# Mutating a nanobody against archaeal elongation factor 1-beta

The starting design is a nanobody (VHH) that sits across the β-strands of archaeal elongation factor 1-beta, holding on mainly through CDR2 and CDR3. All structures and binding effects here are predicted, and nothing has been measured.

Target: MGNVLVILRILPNSPDVDLDQLMERVKKTLPEKIVVREYKKEDMAFGLKSILVGLTMPDEEGYTETLEDKIRNVEGVEDITIENITRIL

Starting nanobody: DVQLVESGGGLVQAGGSLRVSCAASGRTLSDYVVGWFRQAPGKEREFVAAIIFSLGSTYYADSVKGRFTISRDSAKNTVYLQMNSLKPEDTAVYYCAAVDESQISSISSDDSYDYWGQGTQVTVSS

Numbering runs sequentially along each chain, without an antibody scheme. In CDR2, I52 and Y59 rest on target L5, Y59 also reaches target I88, and L55 lies against target E38, Y39 and L52. CDR3 residues 104–108 follow target N84–L89 with hydrogen bonds involving the backbone. Binder E101 touches target I7, close to target E83, and framework F47 meets target L89.

Each mutant is made from, and compared with, the best design so far, called the reference.

## Mutant 1

I107→L increases predicted affinity and becomes the reference. Leucine keeps the packing against target T86 and I88 and the backbone hydrogen bond with R87, but gives up target L5. The contacts alone don't explain the gain, though leucine's shape may fit more comfortably.

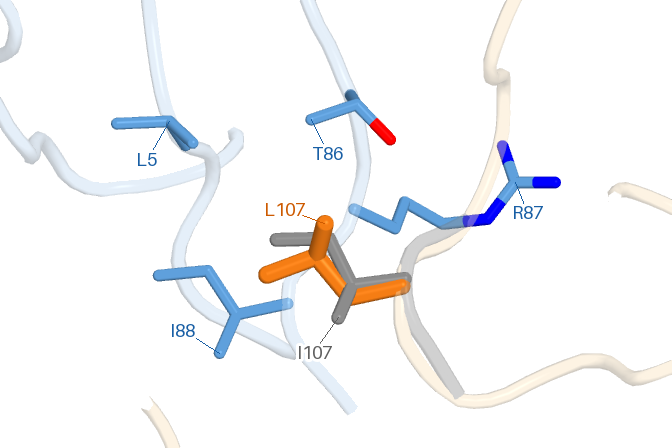
I107→L beside target L5, T86, R87 and I88, with the old side chain gray, the new one orange and the target's residues blue. Here and below, any dashes link polar atoms that lie close in one sampled model; the description keeps to bonds found in a majority of the models.

## Mutant 2

S57→K/S108→I is expected to be a much weaker binder, and it docks differently. Binder position 57 loses its light touch on target E38, while position 108 leaves target L89 for P15 and D16. Either mutation could be behind the move.

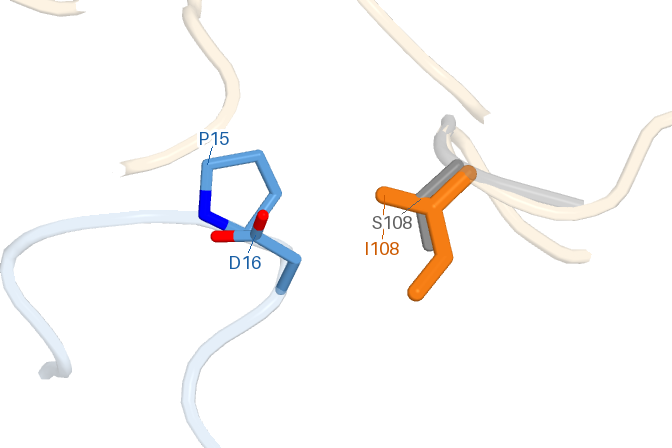
S108→I near target P15 and D16, with the old binder superimposed on the new pose.

## Mutant 3

With S102→G/I104→F/L107→N, predicted affinity decreases sharply, and no reliable binding mode emerges. In the reference, S102 is peripheral, but I104 and L107 both rest on target T86. Enlarging one and making the other polar plausibly disrupts that shared patch.

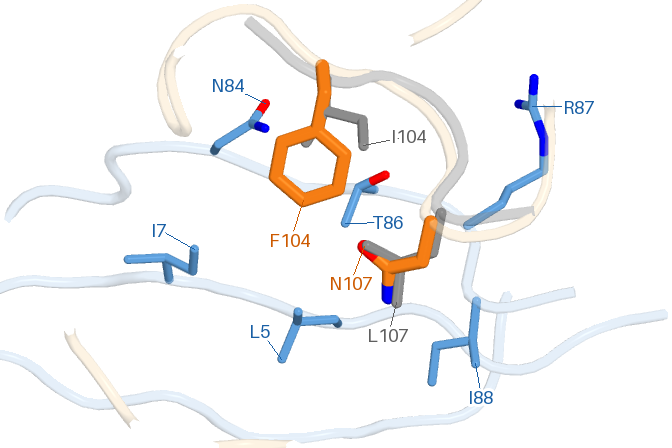
I104→F/L107→N overlaid on the reference pose, near target L5, I7, N84 and T86–I88.

## Mutant 4

S54→T/I104→V/L107→S brings a large decrease in predicted affinity and has no convincing placement. Binder S54 only grazes target K40 and L52, so I suspect the CDR3 pair, which removes nonpolar surface over target T86 and I88.

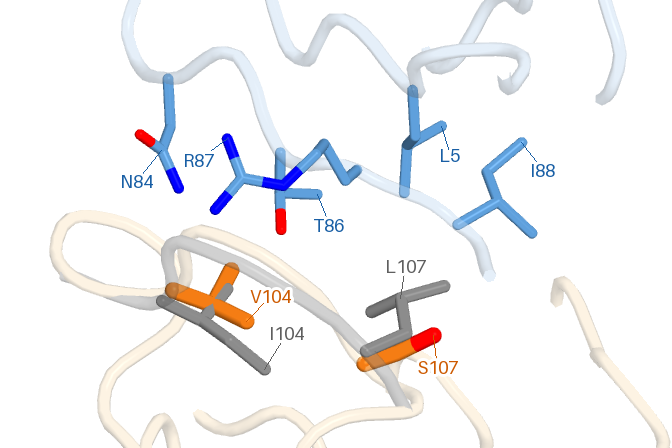
I104→V/L107→S overlaid on the reference pose, near target L5, N84 and T86–I88.

## Mutant 5

Much weaker binding is predicted for L55→T/Y59→F, whose position on the target becomes uncertain. Threonine shortens the side chain covering target E38, Y39 and L52. Phenylalanine removes the hydroxyl from a ring that meets target L5, R37 and I88 in the reference. The two effects can't be separated.

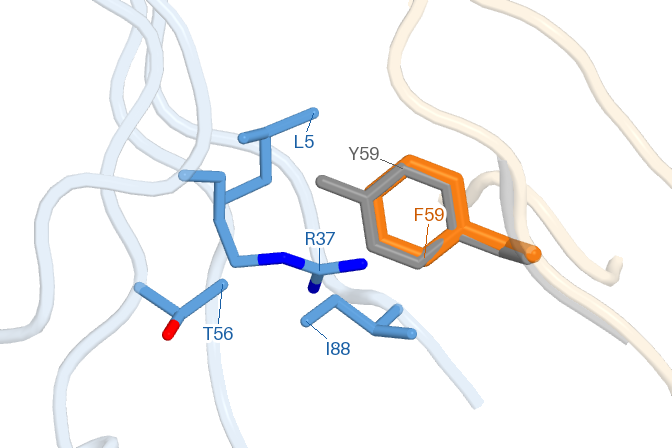
Y59→F overlaid on the reference pose, near target L5, R37, T56 and I88.

## Mutant 6

Q103→Y/S105→R/L107→I decreases predicted affinity. Binder position 103 still just brushes target N84, and R105 keeps the backbone hydrogen bonds to target T86 and R87. Isoleucine regains target L5 but undoes mutant 1, which may be enough to explain the loss.

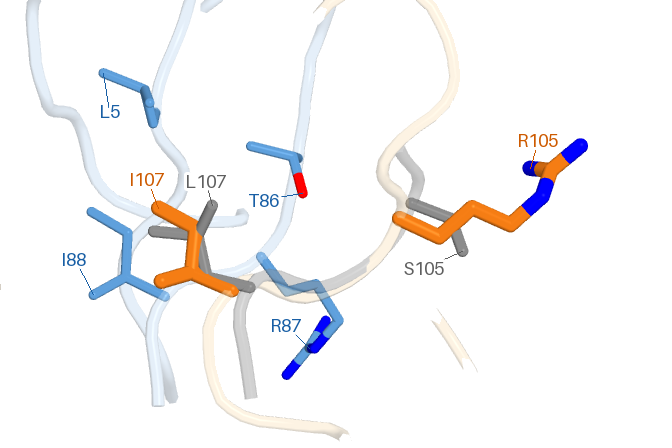
S105→R/L107→I beside target L5, T86, R87 and I88.

## Mutant 7

S57→N alone greatly decreases predicted affinity, leaving no well-defined complex. The CDR2 serine's faint contact with target E38 doesn't explain so large an effect. There may be little room here, which would also fit the lysine in mutant 2.

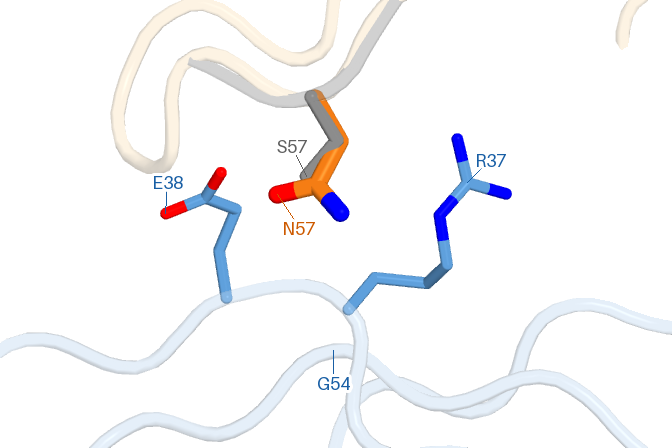
S57→N overlaid on the reference pose, near target R37, E38 and G54.

## Mutant 8

Y59→L is expected to be a far weaker binder, with no dependable docking. The tyrosine spans target L5, R37 and I88, and leucine probably cannot replace its broad ring and polar tip. Being hydrophobic is apparently not enough.

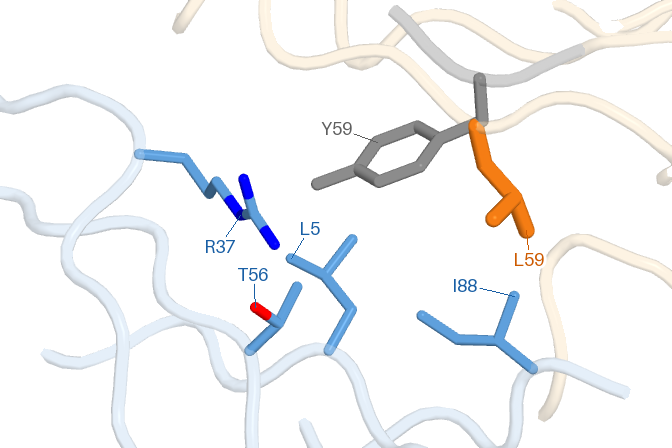
Y59→L beside target L5, R37, T56 and I88.

## Mutant 9

For L55→Y/L107→F, predicted affinity decreases steeply and the binding mode is unresolved. Both binder leucines are packing residues, one against target E38, Y39 and L52, the other against target T86 and I88. A ring may be too bulky at either site.

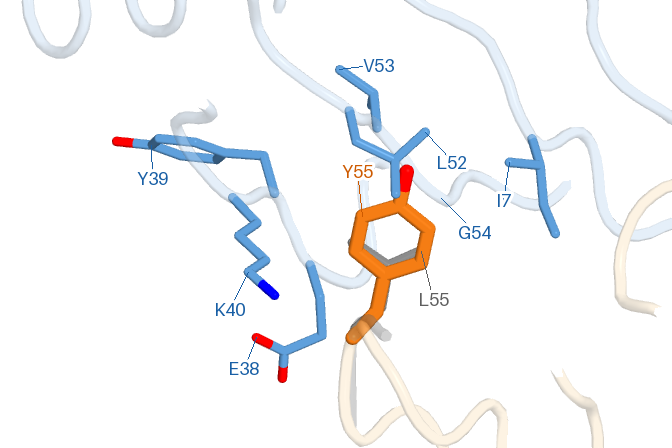
L55→Y overlaid on the reference pose, near target I7, E38–K40 and L52–G54.

## Mutant 10

Y59→K/I104→F is predicted to bind much more weakly and finds no clear placement. Lysine would put a positive charge near target R37 and remove the ring covering target L5 and I88. Phenylalanine might crowd target T86, though, as in mutant 3, its effect isn't isolated.

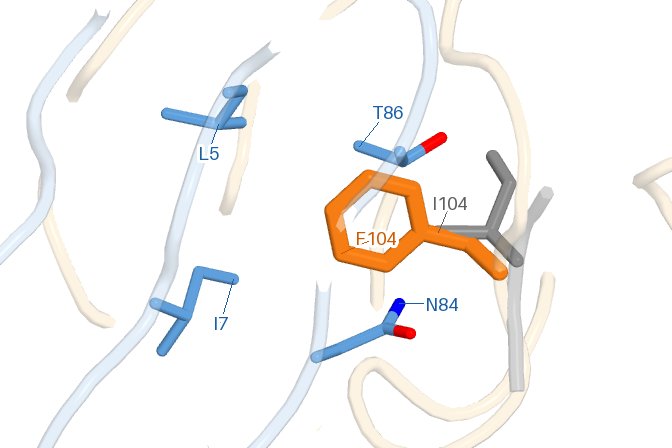
I104→F overlaid on the reference pose, near target L5, I7, N84 and T86.

## Mutant 11

S102→G/S106→E/S108→F leaves predicted affinity about the same and isn't kept. Binder position 102 stays marginal, 106 trades a hydrogen bond to target T86 for packing against R87, and 108 still meets target L89. Binder F47 and Y59 lose target L89 and I88 respectively, and S105 loses its bond to target T86. The new packing may offset these losses.

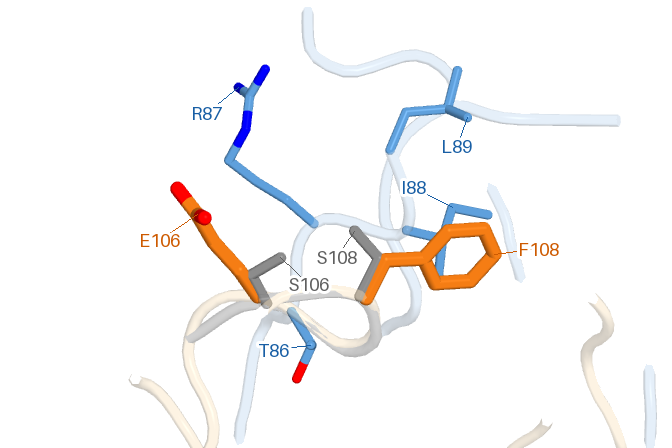
S106→E/S108→F beside target T86, R87, I88 and L89.

## Mutant 12

E101→Y/S102→N is expected to be a stronger binder, and both mutations join L107 in the reference. Binder E101 holds a negative charge near target E83. Tyrosine instead hydrogen-bonds to E83 and packs against it and target L52, keeping the contacts with I7 and N84. Binder N102 remains marginal, so replacing repulsion with a hydrogen bond is the likelier explanation, although the mutations come together.

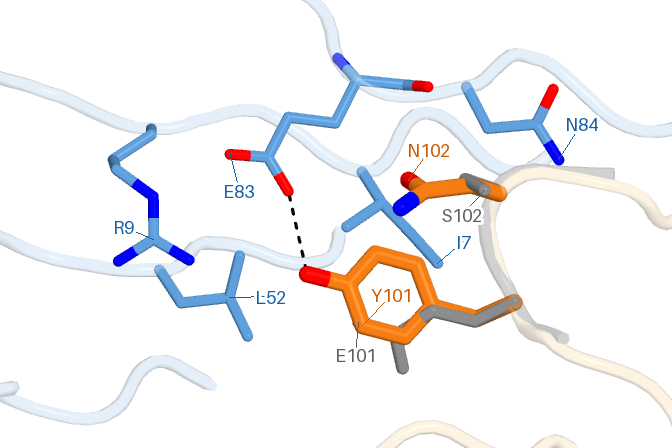
E101→Y/S102→N beside target I7, R9, L52, E83 and N84.

## Mutant 13

I52→L/S54→T/Y101→F decreases predicted affinity. Both CDR2 mutations add packing, binder L52 with target I7 and binder T54 with target K40. However, F101 lacks the hydroxyl and loses both its hydrogen bond and its packing with target E83, which may outweigh those additions.

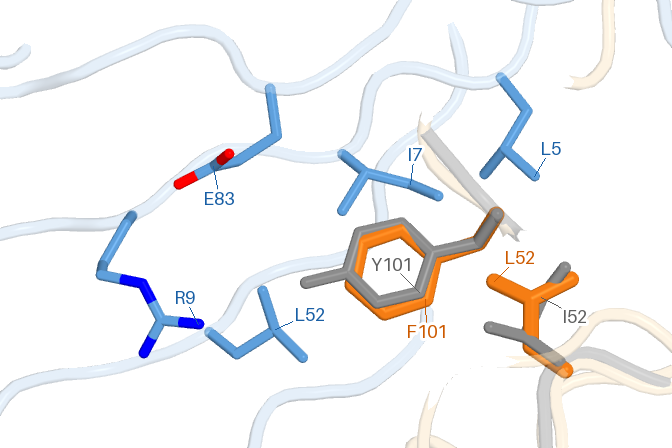
I52→L/Y101→F beside target L5, I7, R9, L52 and E83.

## Mutant 14

With L107→E, predicted affinity decreases greatly and no credible complex is modelled. A carboxylate replaces the leucine lying on target T86 and I88, where shedding water from a charge is probably costly.

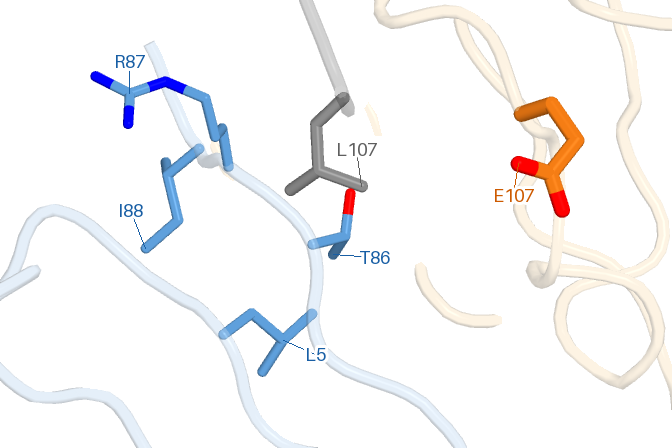
L107→E overlaid on the reference pose, near target L5 and T86–I88.

## Mutant 15

G56→S/L107→I is expected to be a weaker binder. Binder position 56 has no lasting target contact either way, and isoleucine touches the same target T86, R87 and I88 as leucine. The contacts offer no explanation, but the result agrees with mutants 1 and 6.

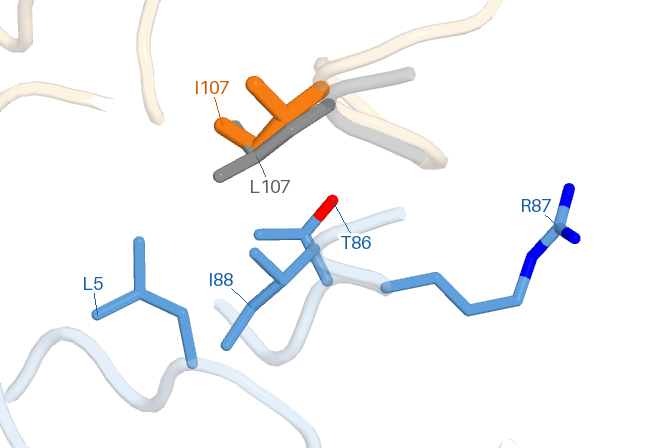
L107→I beside target L5, T86, R87 and I88.

## Mutant 16

S54→R/L107→N sharply decreases predicted affinity and leaves the docking uncertain. Arginine would bring a like charge toward target K40, while asparagine would put a polar amide against target I88. Either could hurt, and the latter fits the other polar replacements at 107.

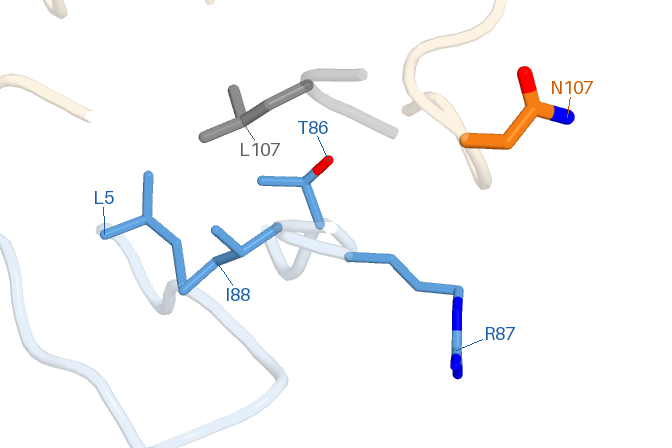
L107→N overlaid on the reference pose, near target L5 and T86–I88.

## Mutant 17

I104→M gives weaker predicted binding. Methionine still touches target T86 and bonds to N84, but the backbone hydrogen bond to T86 disappears, as does binder L107's packing on that threonine. The branched isoleucine may help hold this part of CDR3 in shape.

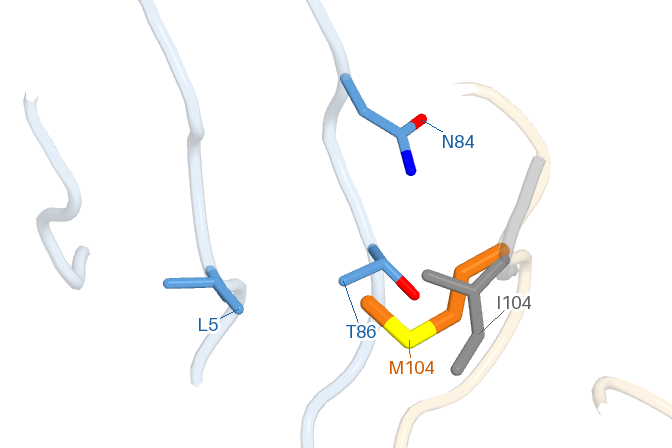
I104→M beside target L5, N84 and T86.

## Mutant 18

With S54→I/N102→K/S105→T, predicted affinity increases, and all three enter the reference. Two glancing contacts become real packing: binder I54 against target K40 and L52, and binder K102 against the oppositely charged target E83. Binder T105 keeps the backbone hydrogen bonds to target T86 and R87. Filling out the interface edge probably helps, but no single mutation can be credited.

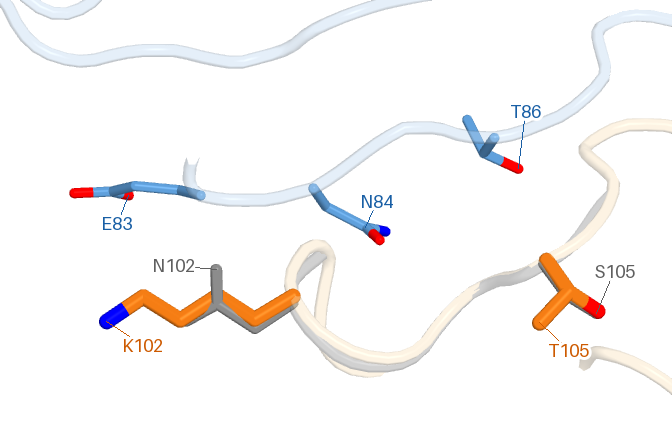
N102→K/S105→T beside target E83, N84 and T86.

## Mutant 19

Y101→W/K102→L/T105→R is expected to be a weaker binder. Tryptophan packs against target I7, L52 and E83 but loses the hydrogen bond to E83. Leucine gains a backbone hydrogen bond to target N84 while removing a complementary charge, and arginine loses the bond to target T86. The added contacts seem not to repay these polar losses.

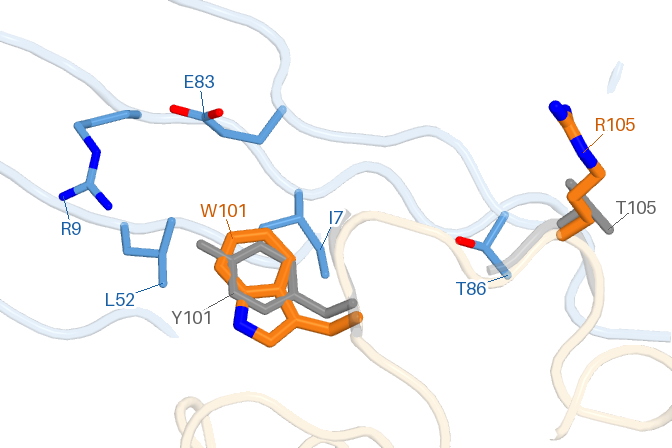
Y101→W/T105→R beside target I7, R9, L52, E83 and T86.

## The final design and what this target wants

The best design is mutant 18, which carries S54→I/E101→Y/S102→K/S105→T/I107→L relative to the start. It is expected to be a much stronger binder than the starting nanobody, and its interface is modelled with confidence.

Final nanobody: DVQLVESGGGLVQAGGSLRVSCAASGRTLSDYVVGWFRQAPGKEREFVAAIIFILGSTYYADSVKGRFTISRDSAKNTVYLQMNSLKPEDTAVYYCAAVDYKQITSLSSDDSYDYWGQGTQVTVSS

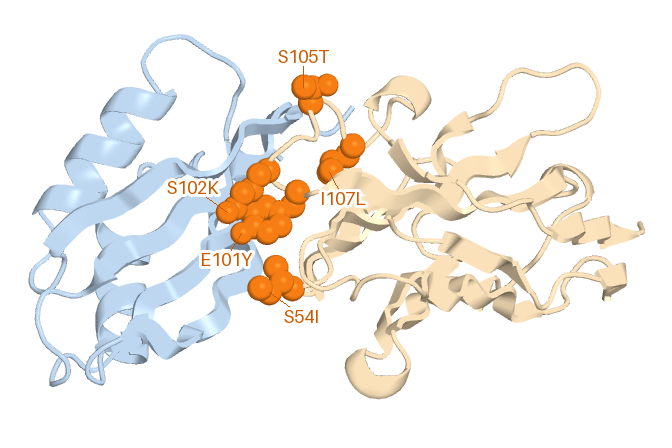
The final complex, with the target pale blue, the binder pale orange and side chains that differ from the start as orange spheres.

The predictions favor a CDR3 that hydrogen-bonds along target N84–R87, with isoleucine at 104 and leucine at 107 covering target T86 and, for the leucine, I88. Near target E83, they favor tyrosine at 101 as a hydrogen-bond donor and lysine at 102. In CDR2, they favor L55, a small serine at 57 and tyrosine at 59, with isoleucine at 54 extending the packing. The support for positions 54, 55, 101 and 102 comes only from combined mutations.

The predictions argue against polar or charged residues at binder position 107, methionine at 104, larger side chains at 57 and replacing Y59. An acid beside target E83 and aromatic bulk at 55, 104 or 107 are probably also best avoided, as is trading a hydrogen bond to target E83 for extra packing.